The target is a putative toxin-antitoxin system toxin component of the PIN family, from bacteria.

Target sequence: MKIVIDTNVVASAIFFGGQPRKLLELLLERRLEAFVSPEIIEEYHETVHYLQNKYPVKKVAVPLTHIVAACQMIEPETQLHVCRDPDDDKFIECAIDAQCLYIVSGDKDLLSLKRIKDIQVVTVAEFFQRVWNE

Starting minibinder: NIENLSPKKQARVVYGSRRSRRRPTFAELRGLYLRPFALDGYSLDDPGDRALFERLIAMVRRYLAQ

A model of the two together, with the target as the first chain:
Amino acid sequence: MKIVIDTNVVASAIFFGGQPRKLLELLLERRLEAFVSPEIIEEYHETVHYLQNKYPVKKVAVPLTHIVAACQMIEPETQLHVCRDPDDDKFIECAIDAQCLYIVSGDKDLLSLKRIKDIQVVTVAEFFQRVWNE
Amino acid sequence: NIENLSPKKQARVVYGSRRSRRRPTFAELRGLYLRPFALDGYSLDDPGDRALFERLIAMVRRYLAQ
């Protein structure tokens, strides 16, 4: 199972838990494959750094360093201009170039795209209900 | 009101980040991965932490070889 994970899902897993954390645990157990580009990793670090300063928390069970080390990094070759927020195009570009089946996000702008080529944009809840049979 | 934005958008506003499609150098990617080691309390003197760092560097090297 090849996916791209939106930054806010990663941040939710690290700081707030719930189903986002369960998704990242599957990644760490190597039960799914997550793909990143350098831009995506940079946004992960930026967002986590921001939240660490905003919500002083102790070291968590799912640290960003472990998540990133479990991902596969690719060079993006596809360039698109489809998202209302242009900074979100990188998730779709990565998913296309890595031949992913899903982009997992809670962002309404990303979710409104529903499908690009063979890639579906789903929430974490939709991923567990429709895609991941466990 | 910044509080109404999602966390990634709040971070973007606070840090003034801009999208770049330029291919990063090895040094830039290595610097990116050292930041979490400084923030998360990892040490390259610890063998487990060193193995984790070496996996990150191997990932970057595979990327740059593409």

All structures and outcomes here are computed rather than measured, with changes in binding reflecting how favorably each variant's predicted interface is rated.

## Design 1: positions 8 and 42

With K to S at position 8 and Y to K at position 42, the binder is predicted to bind more tightly. In its first helix, K8 forms salt bridges with target D6, D88 and D107. The smaller S8 gives these up but hydrogen-bonds to target N8, while binder K9 gains a salt bridge with target D85. Loop position 42 only grazes the target before and after. Neither replacement can be credited alone, and both enter the parent sequence, the best so far.

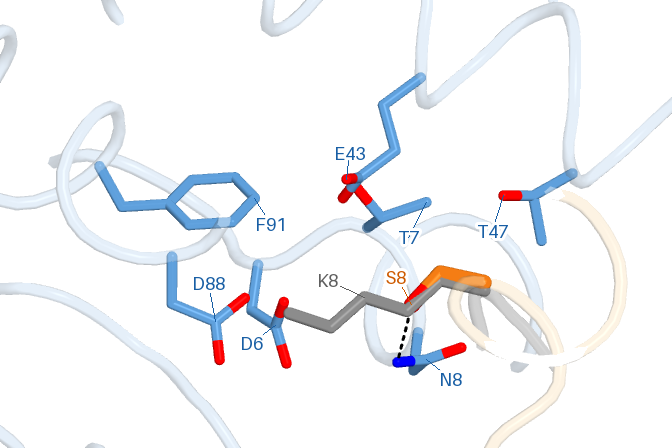
K to S at binder position 8, with the old side chain gray, the new one orange, and target residues including D6, N8 and D88 blue. In every panel, a dashed line is a polar contact in that particular model; the description keeps to bonds found in a majority of the models.

## Design 2: position 36

P to N at position 36 sends computed binding sharply down. P36, in the binder's second helix, rests against target H45. The variant cannot be placed reliably on the target, so no new contacts explain the drop. The parent sequence stands.

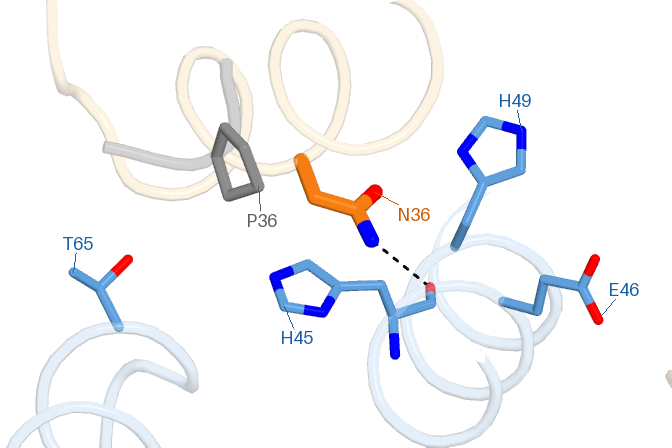
P to N at position 36, near target H45, E46, H49 and T65.

## Design 3: position 33

Y to M at position 33 outperforms the parent sequence in silico. In the second helix, Y33 covers target I41, V68 and M73, whereas M33 touches only I41. Binder L29 and L32 now reach target P38, and binder R35 pairs with target E42, although the hydrogen bonds to target N8 disappear. A slimmer, flexible hydrophobic side chain may let the helix settle better. M33 is carried forward.

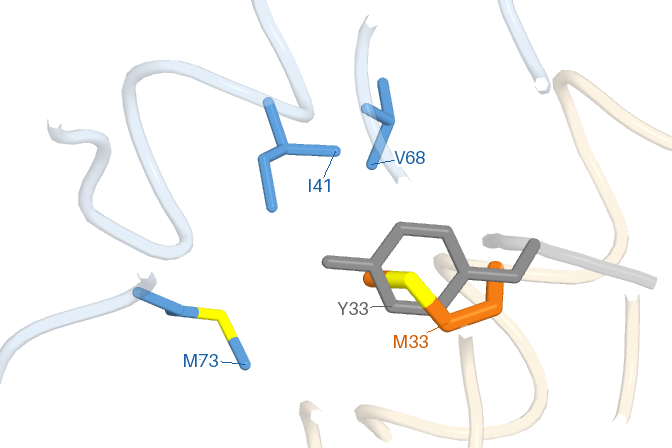
Y to M at position 33, beside target I41, V68 and M73.

## Design 4: positions 33 and 52

Combining M to D at position 33 with L to G at position 52 is predicted to diminish binding greatly. D33 loses the contact with target I41. In the third helix, L52 lies against target T65 and H66, while G52 only brushes T65, and the binder shifts. A charge facing a hydrophobic patch and a glycine within a helix are both plausible costs. Neither is kept.

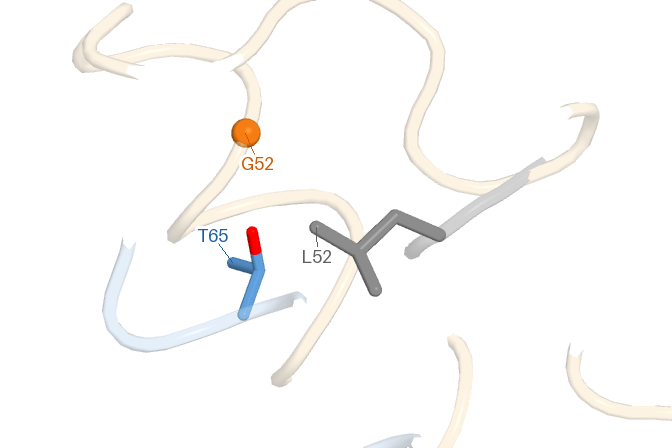
L to G at position 52, near target T65, with the old binder laid onto the new pose.

## Design 5: positions 7 and 37

The design with P to I at position 7 and F to S at position 37 underperforms badly in silico. In the first helix, I7 keeps the proline's contact with target L51 and adds N8, T47 and Y50. In the second, the backbone hydrogen bonds from binder positions 36 and 37 to target T65 vanish. Losing the bulky F37 may unsettle that helix, though the effects cannot be separated. The parent sequence is unchanged.

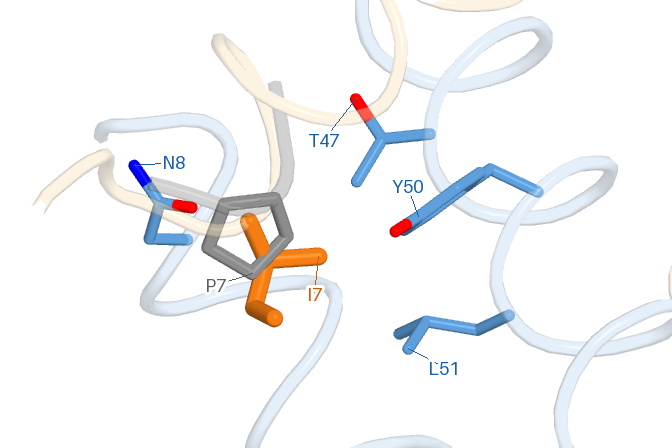
P to I at position 7, among target N8, T47, Y50 and L51.

## Design 6: position 56

Computed binding goes down with L to G at position 56. From the third helix, L56 sits against target V68 and A69, and glycine has no side chain to cover them. The second helix also loses contacts with target V48 and T65. Leucine probably supplies both hydrophobic contact and helix stability, and it stays.

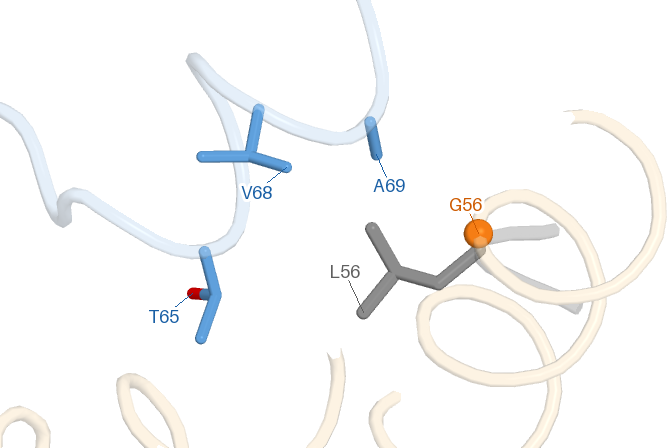
L to G at position 56, facing target T65, V68 and A69.

## Design 7: positions 17 and 32

Given S to V at position 17 and L to H at position 32, the binder is predicted to bind more weakly. Loop residue S17 hydrogen-bonds to target E46, which valine can only lean against. In the second helix, L32 meets target P38, I41 and E42, but the more polar H32 holds none of them. Either mismatch could be responsible, and both replacements are dropped.

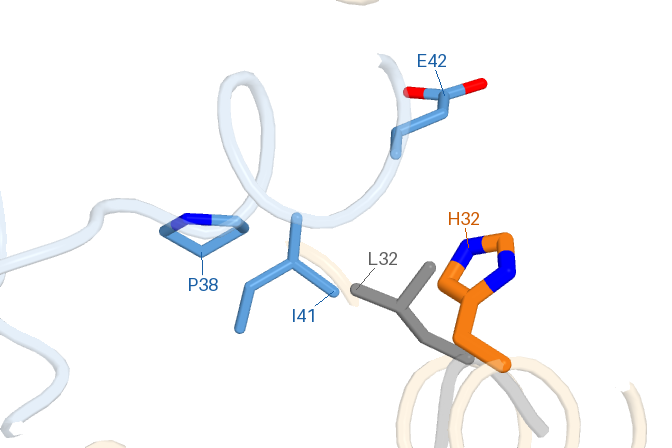
L to H at position 32, near target P38, I41 and E42.

## Design 8: position 63

Y to P at position 63 is predicted to diminish binding severely. Late in the third helix, Y63 spreads across target P38, M73, I74 and E75, and hydrogen-bonds to E75. Proline keeps none of this, and binder Q66 loses its hydrogen bonds to the target backbone. Removing the ring and distorting the helix probably both matter. Y63 remains.

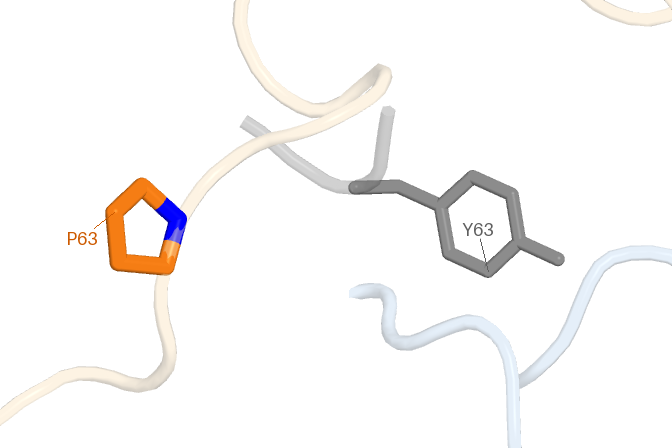
Y to P at position 63, with the old binder laid onto the new pose.

## Design 9: positions 35 and 63

R to D at position 35, together with Y to E at position 63, lowers computed binding steeply. In the second helix, D35 hydrogen-bonds to target H45 but loses the arginine's salt bridge with E42. E63 scarcely reaches target M73 and E75, and the binder moves. Each replacement puts a negative charge near a target glutamate, so repulsion is a reasonable suspect. Neither is adopted.

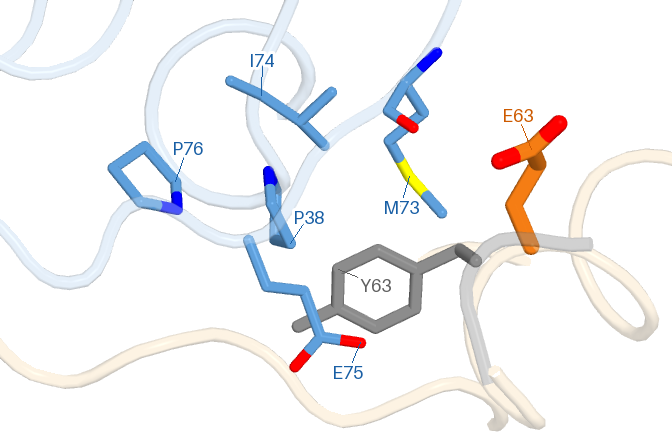
Y to E at position 63, near target P38, M73, I74 and E75.

## Design 10: positions 19 and 59

With R to N at position 19 and M to F at position 59, the design falls far below the parent sequence in silico. Loop residue R19 forms salt bridges with target E39 and E93, and M59 in the third helix touches target M73. Asparagine lacks the charge and phenylalanine might crowd the site, but the variant's placement is too uncertain to tell. Both are discarded.

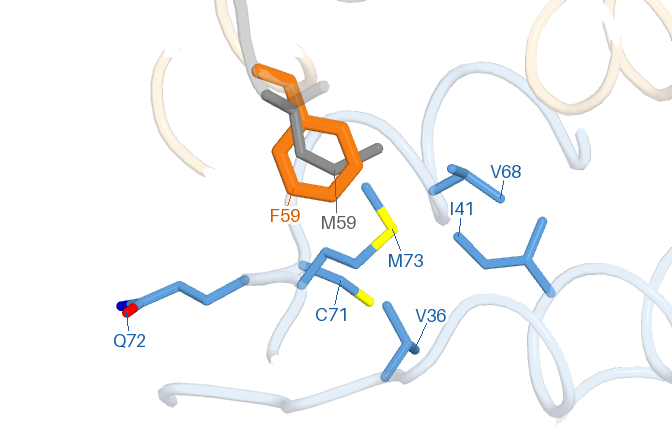
M to F at position 59, near target I41, V68, C71 and M73.

## Design 11: positions 19 and 42

A binder carrying R to Y at position 19 and K to S at position 42 is predicted to bind much more weakly. Y19 loses the salt bridges with target E39 and E93, and S42 no longer reaches target T65. The binder shifts, and its first helix loses contacts with target T7, T47 and L51. As in design 10, the missing charge at 19 is a possible cause, but it is not isolated. The parent sequence stays.

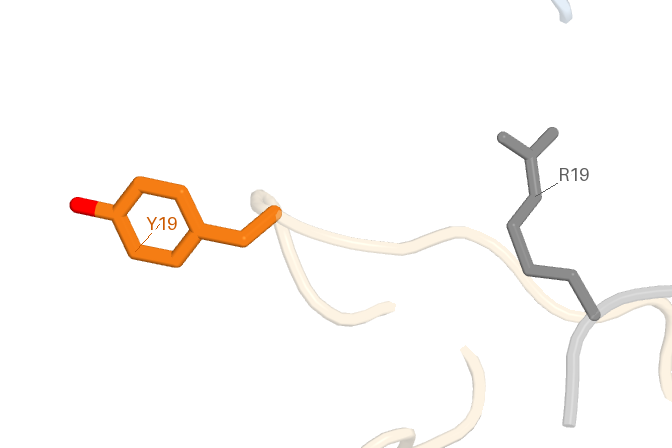
R to Y at position 19, with the old binder laid onto the new pose.

## Design 12: position 20

S to R at position 20 leaves computed binding essentially level. In the loop, S20 only skims target E39, while R20 lies against it and forms a salt bridge with target E42. However, binder R19 and R35 lose their own salt bridges with those glutamates. The new arginine seems to compete for partners already in use, and it is not retained.

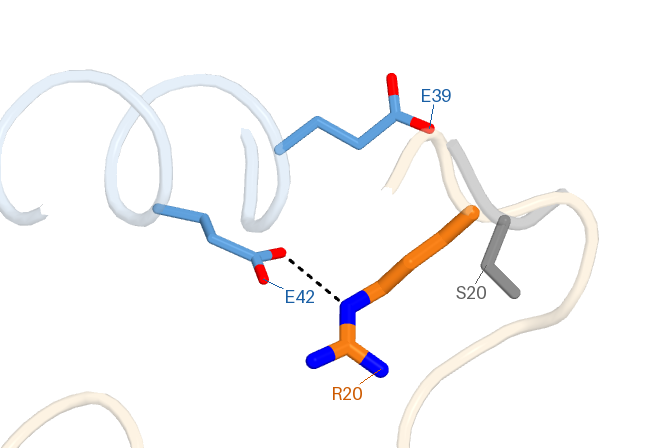
S to R at position 20, beside target E39 and E42.

## Design 13: position 35

Computed binding drops a long way with R to G at position 35. R35 pairs with target E42 and rests on H45. Glycine does neither, and the binder takes a different pose. The arginine appears to help fix the second helix in place, although glycine's flexibility may add to the loss. R35 is kept.

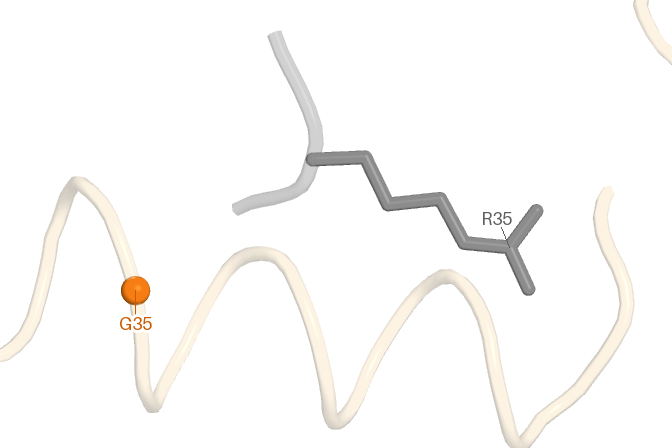
R to G at position 35, with the old binder laid onto the new pose.

## Design 14: position 36

P to N at position 36 is predicted to boost binding greatly. In this parent sequence, P36 touches target L64 and makes a backbone hydrogen bond to T65. N36 lies against target H45 instead, while binder D40 gains L64 and binder R21 pairs with target E93.

The same replacement underperforms badly in design 2, and the only sequence difference is M33 in place of Y33. Removing the proline may relax the second helix in a way that helps only with the slimmer residue a turn earlier. N36 joins the parent sequence.

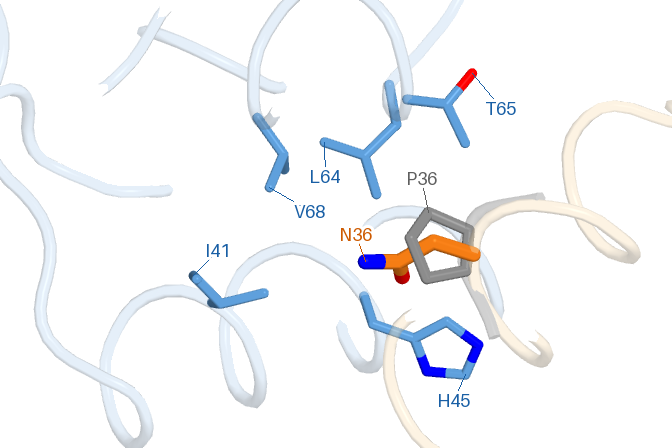
P to N at position 36, among target I41, H45, L64, T65 and V68.

## Design 15: positions 15 and 39

The pairing of Y to R at position 15 and L to A at position 39 underperforms in silico. In the first helix, R15 gains a salt bridge with target E46 but gives up the tyrosine's contacts with H49, Y50 and N53. In the second, L39 fits against target H45, V48, H49 and Q52, a surface that alanine hardly reaches. The new charge pair apparently cannot offset the combined losses. Neither replacement is kept.

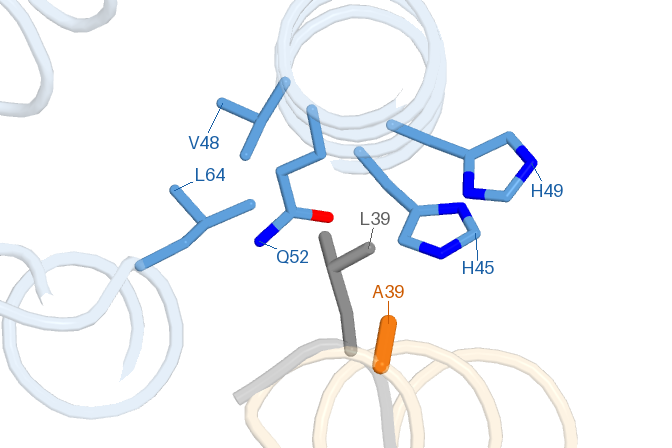
L to A at position 39, facing target H45, V48, H49 and Q52.

## Design 16: position 35

With R to Y at position 35, the binder is predicted to bind far more weakly. Tyrosine loses the salt bridge with target E42 and the contact with H45, and only grazes H49. Since a large aromatic residue fares poorly here just as glycine does, arginine's positive charge and reach probably matter more than bulk. The parent sequence keeps R35.

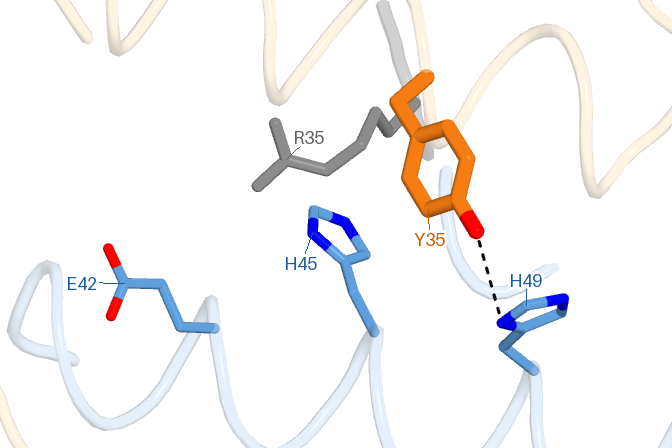
R to Y at position 35, near target E42, H45 and H49.

## Design 17: position 12

R to E at position 12 brings a large fall in computed binding. From the first helix, R12 forms salt bridges with target D85 and D87. Glutamate finds no lasting partner, the binder shifts, and binder P7 and S8 lose contacts too. The acidic patch most likely repels the reversed charge. R12 stays.

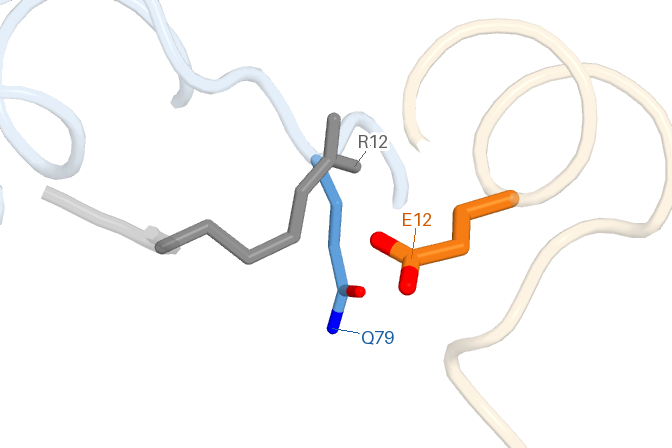
R to E at position 12, with target Q79 drawn and the old binder laid onto the new pose.

## Design 18: positions 15 and 42

Together, Y to F at position 15 and K to M at position 42 are predicted to diminish binding. F15 still covers target E46, H49 and Y50 but lacks the hydroxyl that hydrogen-bonds to H49 and N53. M42 touches target P63 and T65 but loses the lysine's hydrogen bond to H66. The polar tips seem useful, though their separate contributions are unknown. Both replacements are set aside.

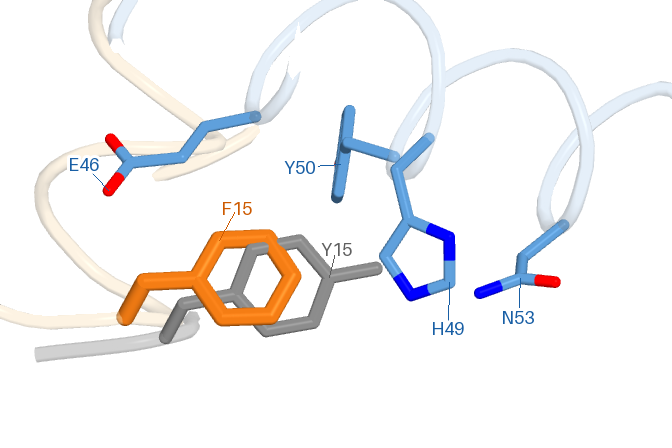
Y to F at position 15, beside target E46, H49, Y50 and N53.

## Design 19: position 11

A to I at position 11 underperforms the parent sequence by a wide margin in silico. In the first helix, A11 nestles against target E46 and Y50. Isoleucine keeps only Y50, and binder Q10 and V14 no longer rest against that ring. The branched side chain probably props the helix away from the target. A11 is retained.

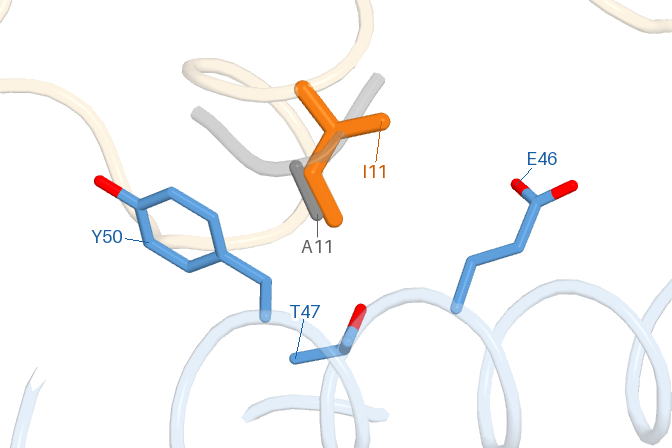
A to I at position 11, near target E46, T47 and Y50.

## What the predictions favor

Design 14 is the best overall and is predicted to bind far more tightly than the starting minibinder. It carries S8, M33, N36 and K42.

Final sequence: NIENLSPSKQARVVYGSRRSRRRPTFAELRGLMLRNFALDGKSLDDPGDRALFERLIAMVRRYLAQ

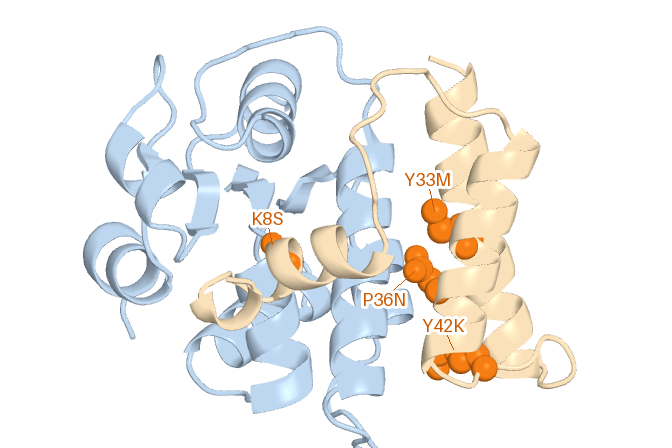
The final complex, with the target pale blue, the binder pale orange and side chains that differ from the start as orange spheres.

The predictions favor positive charges facing the target's acidic residues. Binder R12 at target D85 and D87, and binder R35 at target E42, have the clearest support. Binder R19 at target E39 and E93 fits the pattern, though it is only replaced alongside other residues. A further arginine at position 20 adds no predicted benefit.

Along the target helix bearing E46 and Y50, fit appears to matter most. A small residue is preferred at binder position 11, and paired replacements suggest keeping tyrosine at 15 and leucine at 32 and 39. The target surface formed by P38, I41, V68, A69 and M73 favors hydrophobic partners, namely binder M33, L56 and the ring of Y63. Asparagine at binder position 36 is favored with M33 but not with Y33.

The predictions disfavor acidic side chains opposite the target's acidic patches, extra bulk at position 11, glycine in place of helical contact residues, and proline at position 63.